The target was the DeoR C-terminal sensor domain-containing protein from Helicobacter.

Target sequence: MIILNHSLLETLEIKLINTKEELENTLPSDFLVIGSLELAKFAKLQGIDYAFLGDGVTKALMASSLGAKYLLCKKLVFAKQMQKIAENYLLDMKIISIIHDEKEIEEIATDGIDGVIFWNN

Starting nanobody, numbered sequentially along the chain: QVQLQESGGGLVQPGGSLRLSCAASGSIVRLYTMGWYRQDPGKGRELVALISISGSTEYAGSVKGRFTISRDNAKNTVYLEMSSLKPEDTAVYYCNAERKDLGFGIKEFWGQGTQVTVSS

Backbone model:
């Protein structure tokens, strides 16, 4: 299981990017989160790795095709749905549930989700 | 896709000057550490010069004081100004873009190279 942004492991500077200008001003130390397919394409053209924030299957699959490394899921129902699809099609993109508490990890791991990220967005 | 294209190589006499250019796709020059490397046939690539995202520069000892790396973020282009050229500067010169994205890994891209020959 992948565990991101935990103080005992490695902390991340998570940056939600909303414009091309914001992406162009990012640092390598930033953990980039992108919520639009237009920006995902722009990041791909720059060779920049990113995590995609989404809640729809179509957008998530298009982000996978645009090279997203992670799909960040706000809801466990969506994460479970995308995990089944990712395994069926052997997607390289990893399915990551957004959590706020370590107690959430056990249920998510039991459901076979690729990972979790601690993020209070 | 990331693309790097070098130009400006050629034949020059000892003591001469050349300016190499590296035209990059997208916004690469402002997003990556850019560098020039050179390679003789059958040898590994050797660092010549670097320019960081912040604009800080570094040089190999063999070229310090003779070569200058610079960039133009608006033109998405990196330059290597070479002066007081010596026969030992003869090599294929490569443009490089490198970025270590925390939590994702290292991204590295190379150009095709441009030949510099310093000969009488």
């Amino acid at each position: 299981m992948i565990i991101l942004n935990h103080s005992l492991l490695e902390t991340l500077e998570i940056k939600l990017i909303n414009t091309k200008e914001e992406l162009e001003n990012t640092l390598p130390s930033d953990f980039l989160v992108i919520g639009s397919l237009e920006l995902a394409k722009f990041a791909k053209l720059q060779g920049i790795d990113y995590a995609f924030l989404g809640d729809g299957v179509t957008k998530a699959l298009m982000a996978s095709s645009l090279g997203a490394k992670y799909l960040l899921c706000k809801k466990l129902v969506f994460a479970k749905q995308m995990q089944k699809i990712a395994e069926n099609y052997l997607l390289d993109m990893k399915i990551i549930s957004i959590i706020h508490d370590e107690k959430e990890i056990e249920e998510i791991a039991t459901d076979g989700i690729d990972g979790v990220i601690f993020w209070n967005n | 896709q990331v693309q790097l294209q070098e130009s400006g190589g050629g034949l020059v006499q000892p003591g001469g000057s050349l300016r190499l250019s590296c035209a990059a796709s997208g916004s690469i020059v402002r997003l990556y550490t850019m560098g020039w490397y050179r390679q003789d046939p059958g040898k590994g690539r050797e660092l010549v010069a670097l320019i960081s995202i912040s604009g800080s520069t570094e040089y190999a000892g063999s070229v310090k004081g003779r070569f200058t790396i610079s960039r133009d973020n608006a033109k998405n282009t990196v330059y290597l100004e070479m002066s007081s050229l010596k026969p030992e500067d003869t090599a294929v010169y490569y443009c490089n873009a490198e970025r270590k994205d925390l939590g994702f890994g290292i991204k590295e891209f190379w150009g095709q190279g441009t030949q510099v020959t310093v000969s009488s």

All structures and binding outcomes here were predicted by computation, and none was measured.

The first variant combined Gly26Asp in the binder's CDR1 loop with Phe104Leu in CDR3, and predicted affinity fell steeply. Gly26 had only grazed the target's Gln46, but Phe104 had nestled among target residues Phe31, Asp49, Tyr50, Lys69 and Tyr70. Such an aromatic patch plausibly suits a broad ring better than a leucine. The variant could not be placed reliably on the target, however, so its contacts were unknown.

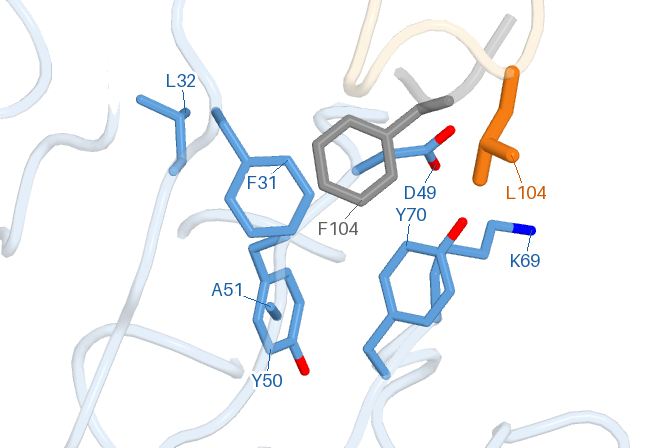
The binder's Phe104Leu swap, with the old side chain gray, the new one orange, and target residues including Phe31, Tyr50 and Tyr70 blue. Only one of the repeated predictions is pictured each time, with dashes for its possible hydrogen bonds; the text goes by what most predictions agree on, which may be fewer bonds.

Tyr32Glu in CDR1 and Leu102Thr in CDR3, again made on the starting design, brought a large predicted loss. Tyr32 had hydrogen-bonded to the target backbone at Gln46 and Gly47. Leu102 had rested against the target's Glu10 and Ser29 and shared a backbone hydrogen bond with its Pro28. No dependable pose emerged, though a charged glutamate cannot donate a side-chain hydrogen bond as tyrosine does, which may have mattered.

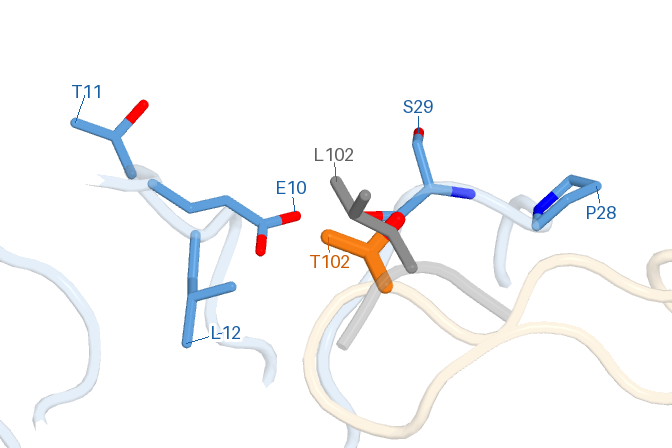
Leu102Thr in the binder, beside target residues Glu10, Leu12, Pro28 and Ser29.

Together, Gly26Leu, Arg30Tyr and Lys107Tyr were predicted to impair binding severely. In CDR1, Arg30 had lain against the target's Glu24 and hydrogen-bonded to its Asn25, while Lys107 in CDR3 had formed a salt bridge with the target's Asp49. Removing positive charges beside these acids was a plausible cause, but there was no trustworthy new pose to confirm it.

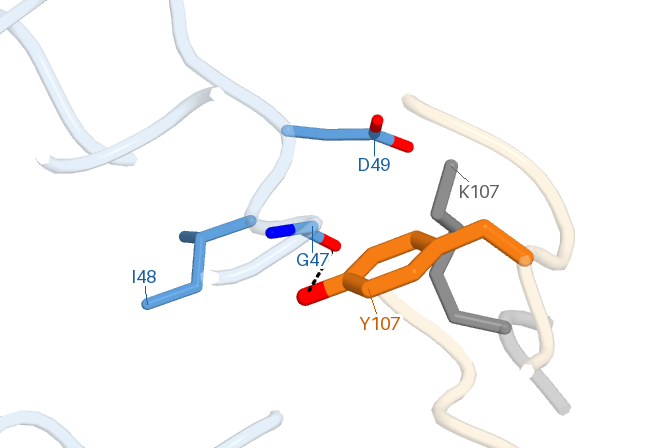
The binder's Lys107Tyr swap, with Gly47, Ile48 and Asp49 of the target.

With Tyr32Asn and Arg99Ser, predicted affinity fell far below that of the start. Arg99, in CDR3, had stretched across the target's Pro28 and Ile48 and hydrogen-bonded to the backbone of its Leu27. Both replacements were polar but much shorter, so they may have lacked the reach of Tyr32 and Arg99. Where this variant would sit remained uncertain.

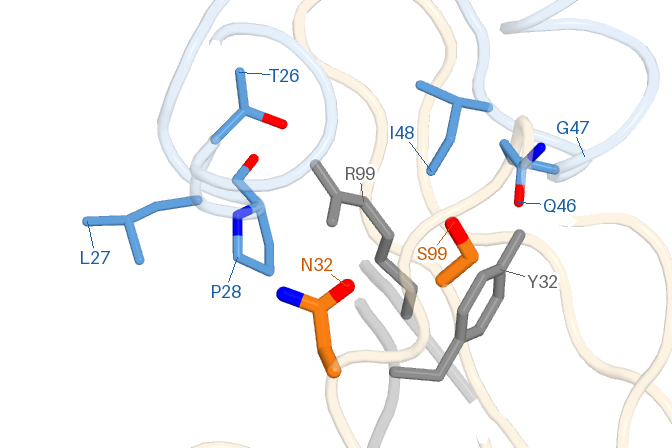
Binder swaps Tyr32Asn and Arg99Ser laid onto the earlier pose, near target residues Leu27, Pro28, Gln46, Gly47 and Ile48.

The CDR3 pair Lys100Trp and Phe104Ala gave a large predicted loss too, with no credible placement. Lys100 had merely brushed the target's Pro28, whereas alanine at binder position 104 removed the whole ring from the aromatic patch. That made the missing ring the likelier cause, although the bulky tryptophan could also have interfered.

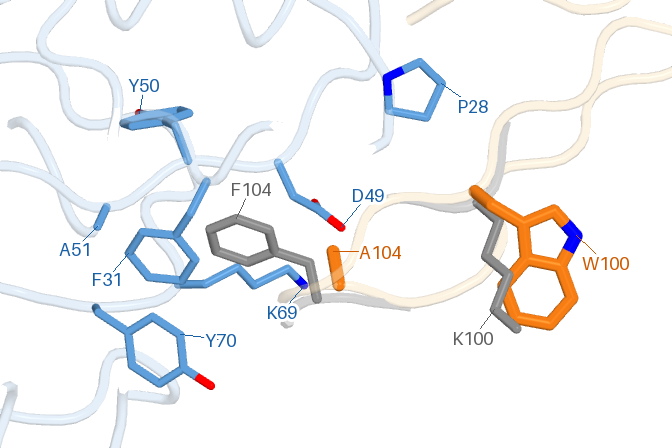
Binder swaps Lys100Trp and Phe104Ala laid onto the earlier pose, with target residues Pro28, Phe31, Tyr50 and Tyr70.

When Ile28Ser was paired with Phe104Val, predicted affinity fell sharply. Ile28 in CDR1 had leaned on the target's Gln46, and serine offered less surface for that contact. Valine kept binder position 104 hydrophobic but was probably too short to span the patch. The pose was again unresolved, and the starting design remained the best design so far.

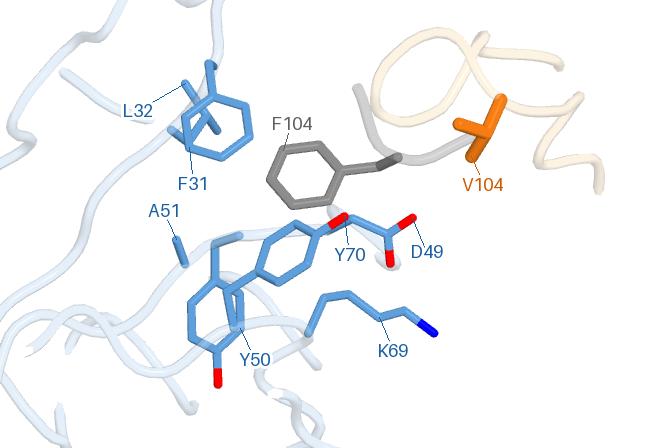
Phe104Val in the binder, among target residues Phe31, Asp49, Tyr50, Lys69 and Tyr70.

Arg30Lys, Asp101Gln and Leu102Pro together produced a predicted gain. Asp101 had held a negative charge close to the target's Asp49, whereas neutral Gln101 lay against that residue and hydrogen-bonded to its backbone. Lys30 gave up the hydrogen bond to the target's Asn25 but formed a salt bridge with its Glu24. Pro102 touched only the target's Ser29, losing the Glu10 contact and the backbone bond to Pro28. Elsewhere, Phe104 reached the target's Ala51, and the binder's Ser27 lost its packing against target Glu24.

Relief of charge repulsion was an appealing explanation, though no swap was tested alone. All three were carried forward in the best design so far.

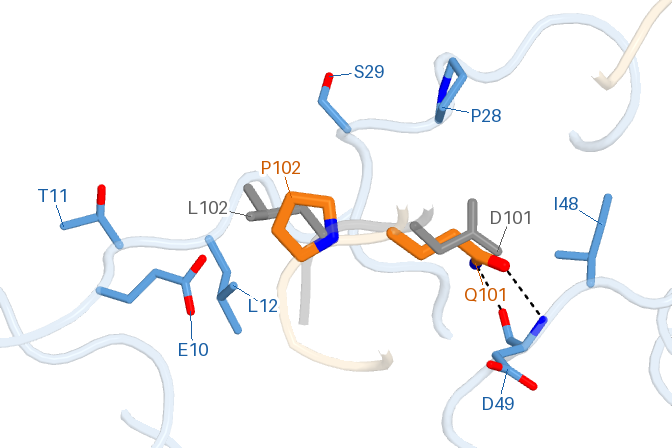
The binder's Asp101Gln and Leu102Pro swaps, with target residues Glu10, Pro28, Ser29 and Asp49.

On that background, Tyr32Asp with Phe104Leu was predicted to impair binding greatly. Asp32 touched the target's Pro28, abandoning tyrosine's hydrogen bonds to Gln46 and Gly47 and its contact with Ile48. Leu104 kept most of the target patch, losing Ala51 and adding a backbone hydrogen bond to Lys69. The binder's Gln1, Gly26 and Ile28 found new contacts, but its Ser27 lost hydrogen bonds to target Glu24 and Gln46, and its Leu31 left Glu24. Disturbance of CDR1 may therefore have mattered as much as the missing ring.

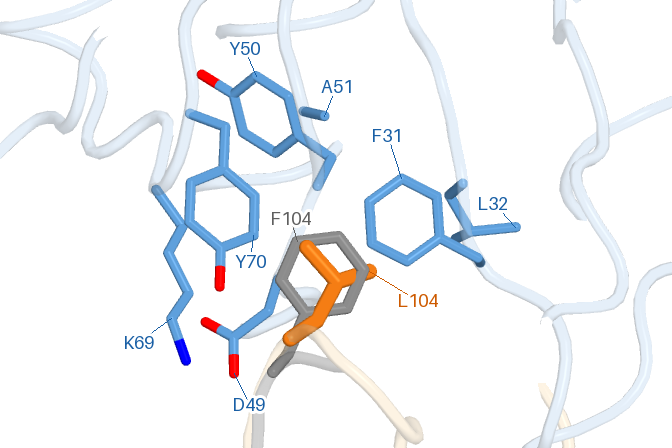
The binder's Phe104Leu swap, with target residues Phe31, Tyr50, Ala51, Lys69 and Tyr70.

A variant carrying Arg99Ser, Gln101His and Phe104Tyr showed a large predicted loss. It shortened the side chain covering the target's Pro28 and Ile48, replaced the glutamine bonded to the backbone of target Asp49, and added a hydroxyl to the ring in the aromatic patch. Without a reliable pose these effects could not be separated, so whether tyrosine alone would fit stayed open.

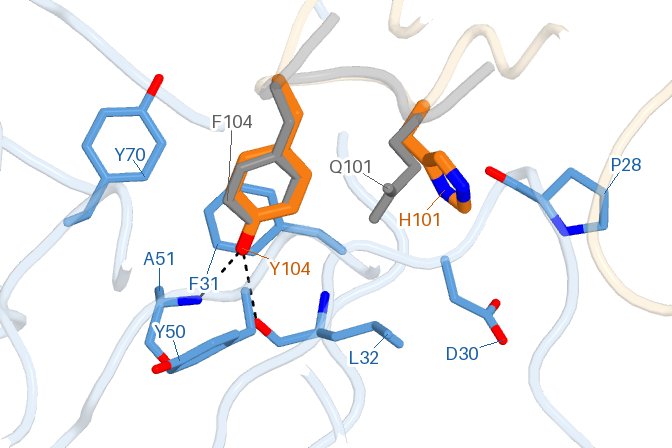
Gln101His and Phe104Tyr in the binder, near target residues Pro28, Asp30, Phe31, Tyr50 and Tyr70.

Gln101His returned alongside Lys30Ser, and predicted affinity fell. Ser30 made no lasting contact, forfeiting the salt bridge to the target's Glu24. His101 turned from the target's Asp49 toward its Ser29, Asp30 and Phe31, hydrogen-bonding to the backbone of the first two. Pro102 traded target Ser29 for Glu10, and Phe104 lost target Ala51. The histidine's new contacts apparently did not make up for what the pair removed.

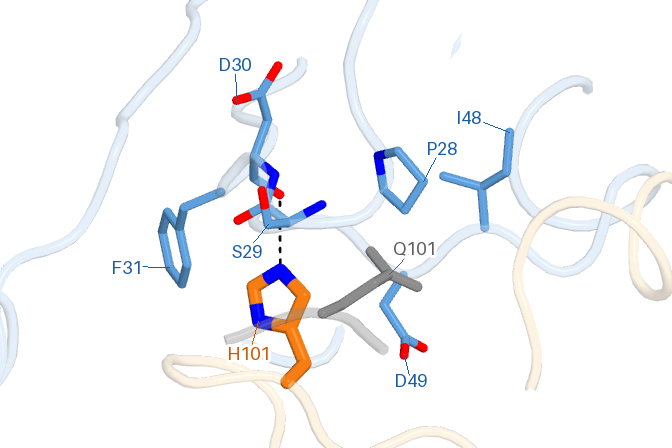
The binder's Gln101His swap, with Ser29, Asp30, Phe31 and Asp49 of the target.

Tyr32Leu and Lys100Tyr were predicted to impair binding as well. The pose shifted, with Tyr100 touching and hydrogen-bonding to the target's Glu10, and the binder's Arg99 and Lys107 gaining bonds to the target backbone. But Leu32, whose side chain cannot hydrogen-bond, had no stable partner. The binder's Ser27 also lost its bonds to target Glu24 and Gln46, and its Ile28 came away from Gln46. CDR3 seemed to have gained contacts at the expense of CDR1.

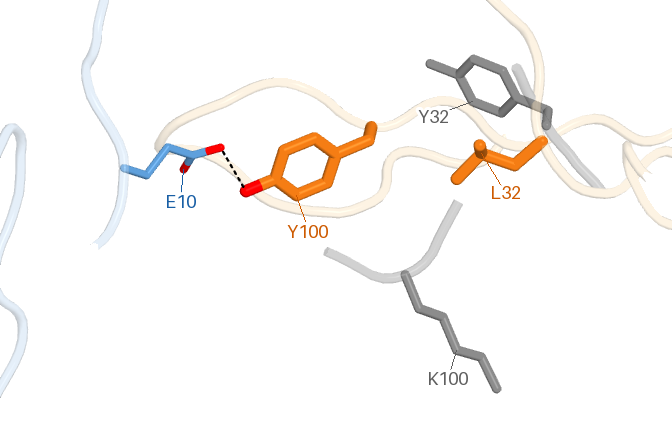
Binder swaps Tyr32Leu and Lys100Tyr, with the old binder laid onto the new pose and the target's Glu10 drawn.

Within CDR3, Arg99Lys, Pro102Leu and Lys107Ser led to a large predicted loss. The restored Leu102 regained its backbone bond with the target's Pro28 and touched target Glu10, Leu12 and Ser29. Lys99 left the target's Pro28 and Ile48 to bond with the backbone of its Gly47 and form a salt bridge with its Asp49, where Ser107 now made only a hydrogen bond. CDR1 loosened again: although Lys30 gained a bond to the backbone of target Glu24, Ser27 lost its bond to that residue, and Leu31 parted from both Glu24 and Gln46. The lost packing may have outweighed the new polar contacts.

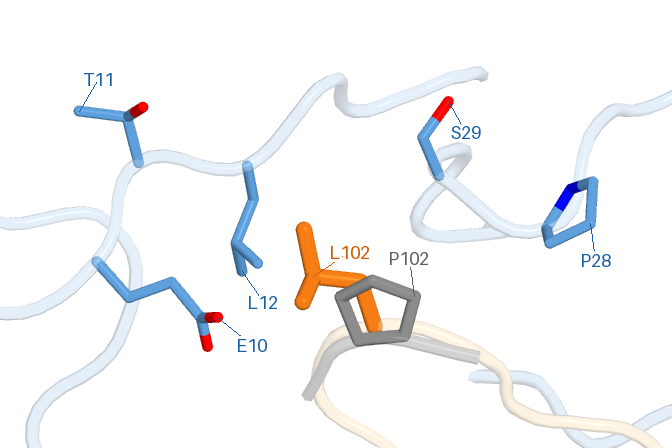
Pro102Leu in the binder, beside target residues Glu10, Leu12, Pro28 and Ser29.

Tyr32His and Lys100Asn made predicted affinity rise. His32 kept a hydrogen bond to the backbone of the target's Gly47, though not tyrosine's contacts with Gln46 and Ile48, and Asn100 only skimmed the target's Pro28. Unlike aspartate or leucine, histidine preserved a link to that stretch of backbone, which may be why it was tolerated. The contacts did not explain the gain itself. Both swaps entered the best design so far.

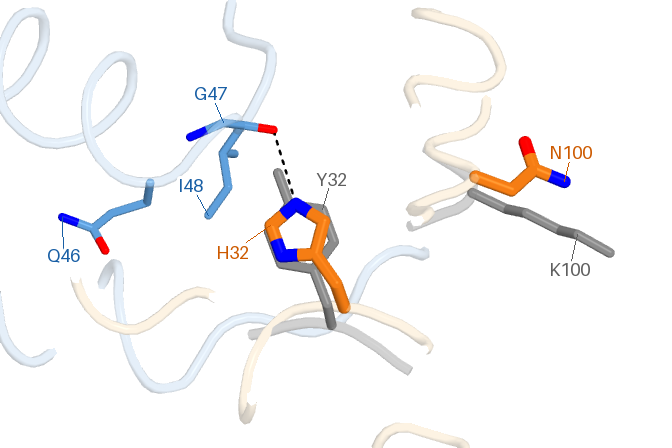
The binder's Tyr32His and Lys100Asn swaps, with Gln46, Gly47 and Ile48 of the target.

With Glu98Ile and Lys107Arg in CDR3, predicted affinity fell a long way. Neither glutamate nor isoleucine at binder position 98 touched the target consistently, and Arg107 kept lysine's packing and salt bridge with target Asp49. The contacts thus offered no explanation, though Glu98 may have helped hold the loop in shape.

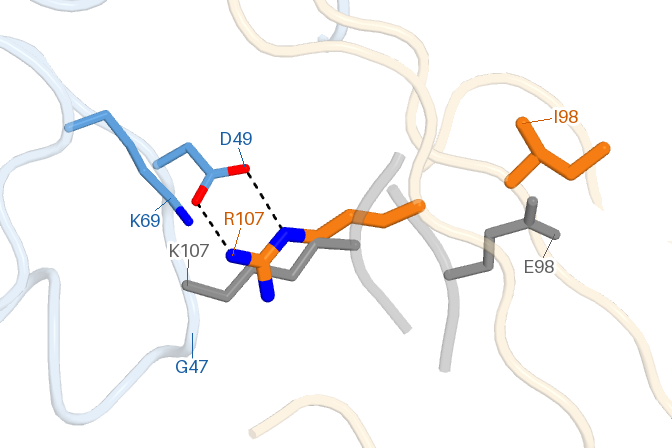
Glu98Ile and Lys107Arg in the binder, with target residues Gly47, Asp49 and Lys69.

Pairing Lys107Arg with Gly103Tyr was predicted to improve binding, and both swaps were kept. Tyr103 retained glycine's backbone hydrogen bond to the target's Tyr70, while its ring lay against target Glu10, Leu12 and Phe31 and it hydrogen-bonded to Glu10. Arg107 still bridged to the target's Asp49, although it came near the like charge of target Lys69. Pro102 lost target Ser29, but in CDR1, Ser27, Lys30 and His32 gained contacts with the target's Glu24, Asn25 and Gln46, respectively.

Because Arg107 appeared in both a loss and a gain, its partner swaps probably decided those outcomes. Tyrosine plausibly helped by covering a partly nonpolar surface that glycine had left bare.

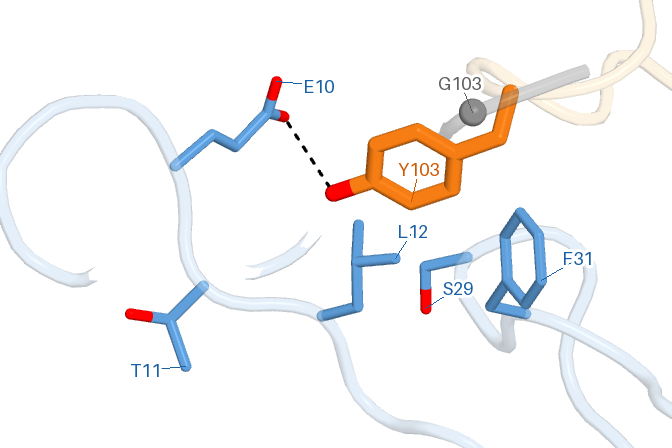
The binder's Gly103Tyr swap, with target residues Glu10, Leu12, Ser29 and Phe31.

That variant was the best overall, with a confidently modelled interface and a large predicted gain over the start. It carried Arg30Lys, Tyr32His, Lys100Asn, Asp101Gln, Leu102Pro, Gly103Tyr and Lys107Arg.

Final nanobody: QVQLQESGGGLVQPGGSLRLSCAASGSIVKLHTMGWYRQDPGKGRELVALISISGSTEYAGSVKGRFTISRDNAKNTVYLEMSSLKPEDTAVYYCNAERNQPYFGIREFWGQGTQVTVSS

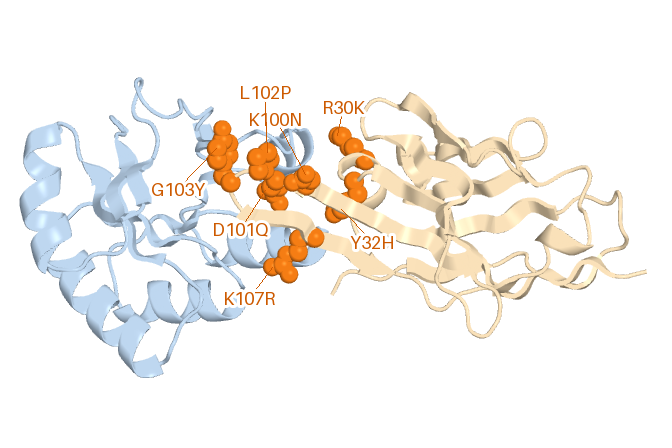
The whole final complex, with the target pale blue, the binder pale orange, and side chains that differ from the start as orange spheres.

For this target, the predictions favored a CDR3 with two neighboring aromatic rings: Phe104 in the target patch around Phe31, Tyr50 and Tyr70, and Tyr103 over target Glu10, Leu12 and Phe31. Near the target's Asp49 they favored a neutral glutamine at binder position 101 and a positive side chain at 107, with the long Arg99 covering target Pro28 and Ile48. In CDR1 they favored a positive residue at position 30 near target Glu24 and Asn25, and a ring at 32 able to donate a hydrogen bond to the target backbone at Gln46 or Gly47. The binder's Ser27, Ile28 and Leu31 completed that loop's hold on target Glu24 and Gln46.

The predictions argued against an acid beside target Asp49, smaller side chains at binder positions 99 or 104, an acidic or aliphatic residue at 32, and loss of the positive charge at 30 or 107. They also suggested caution with the binder's Glu98, even though it made no lasting target contact. Since every swap came with others, these preferences remained inferences, but a recurring pattern was that new contacts brought no predicted gain when CDR1 lost part of its hold.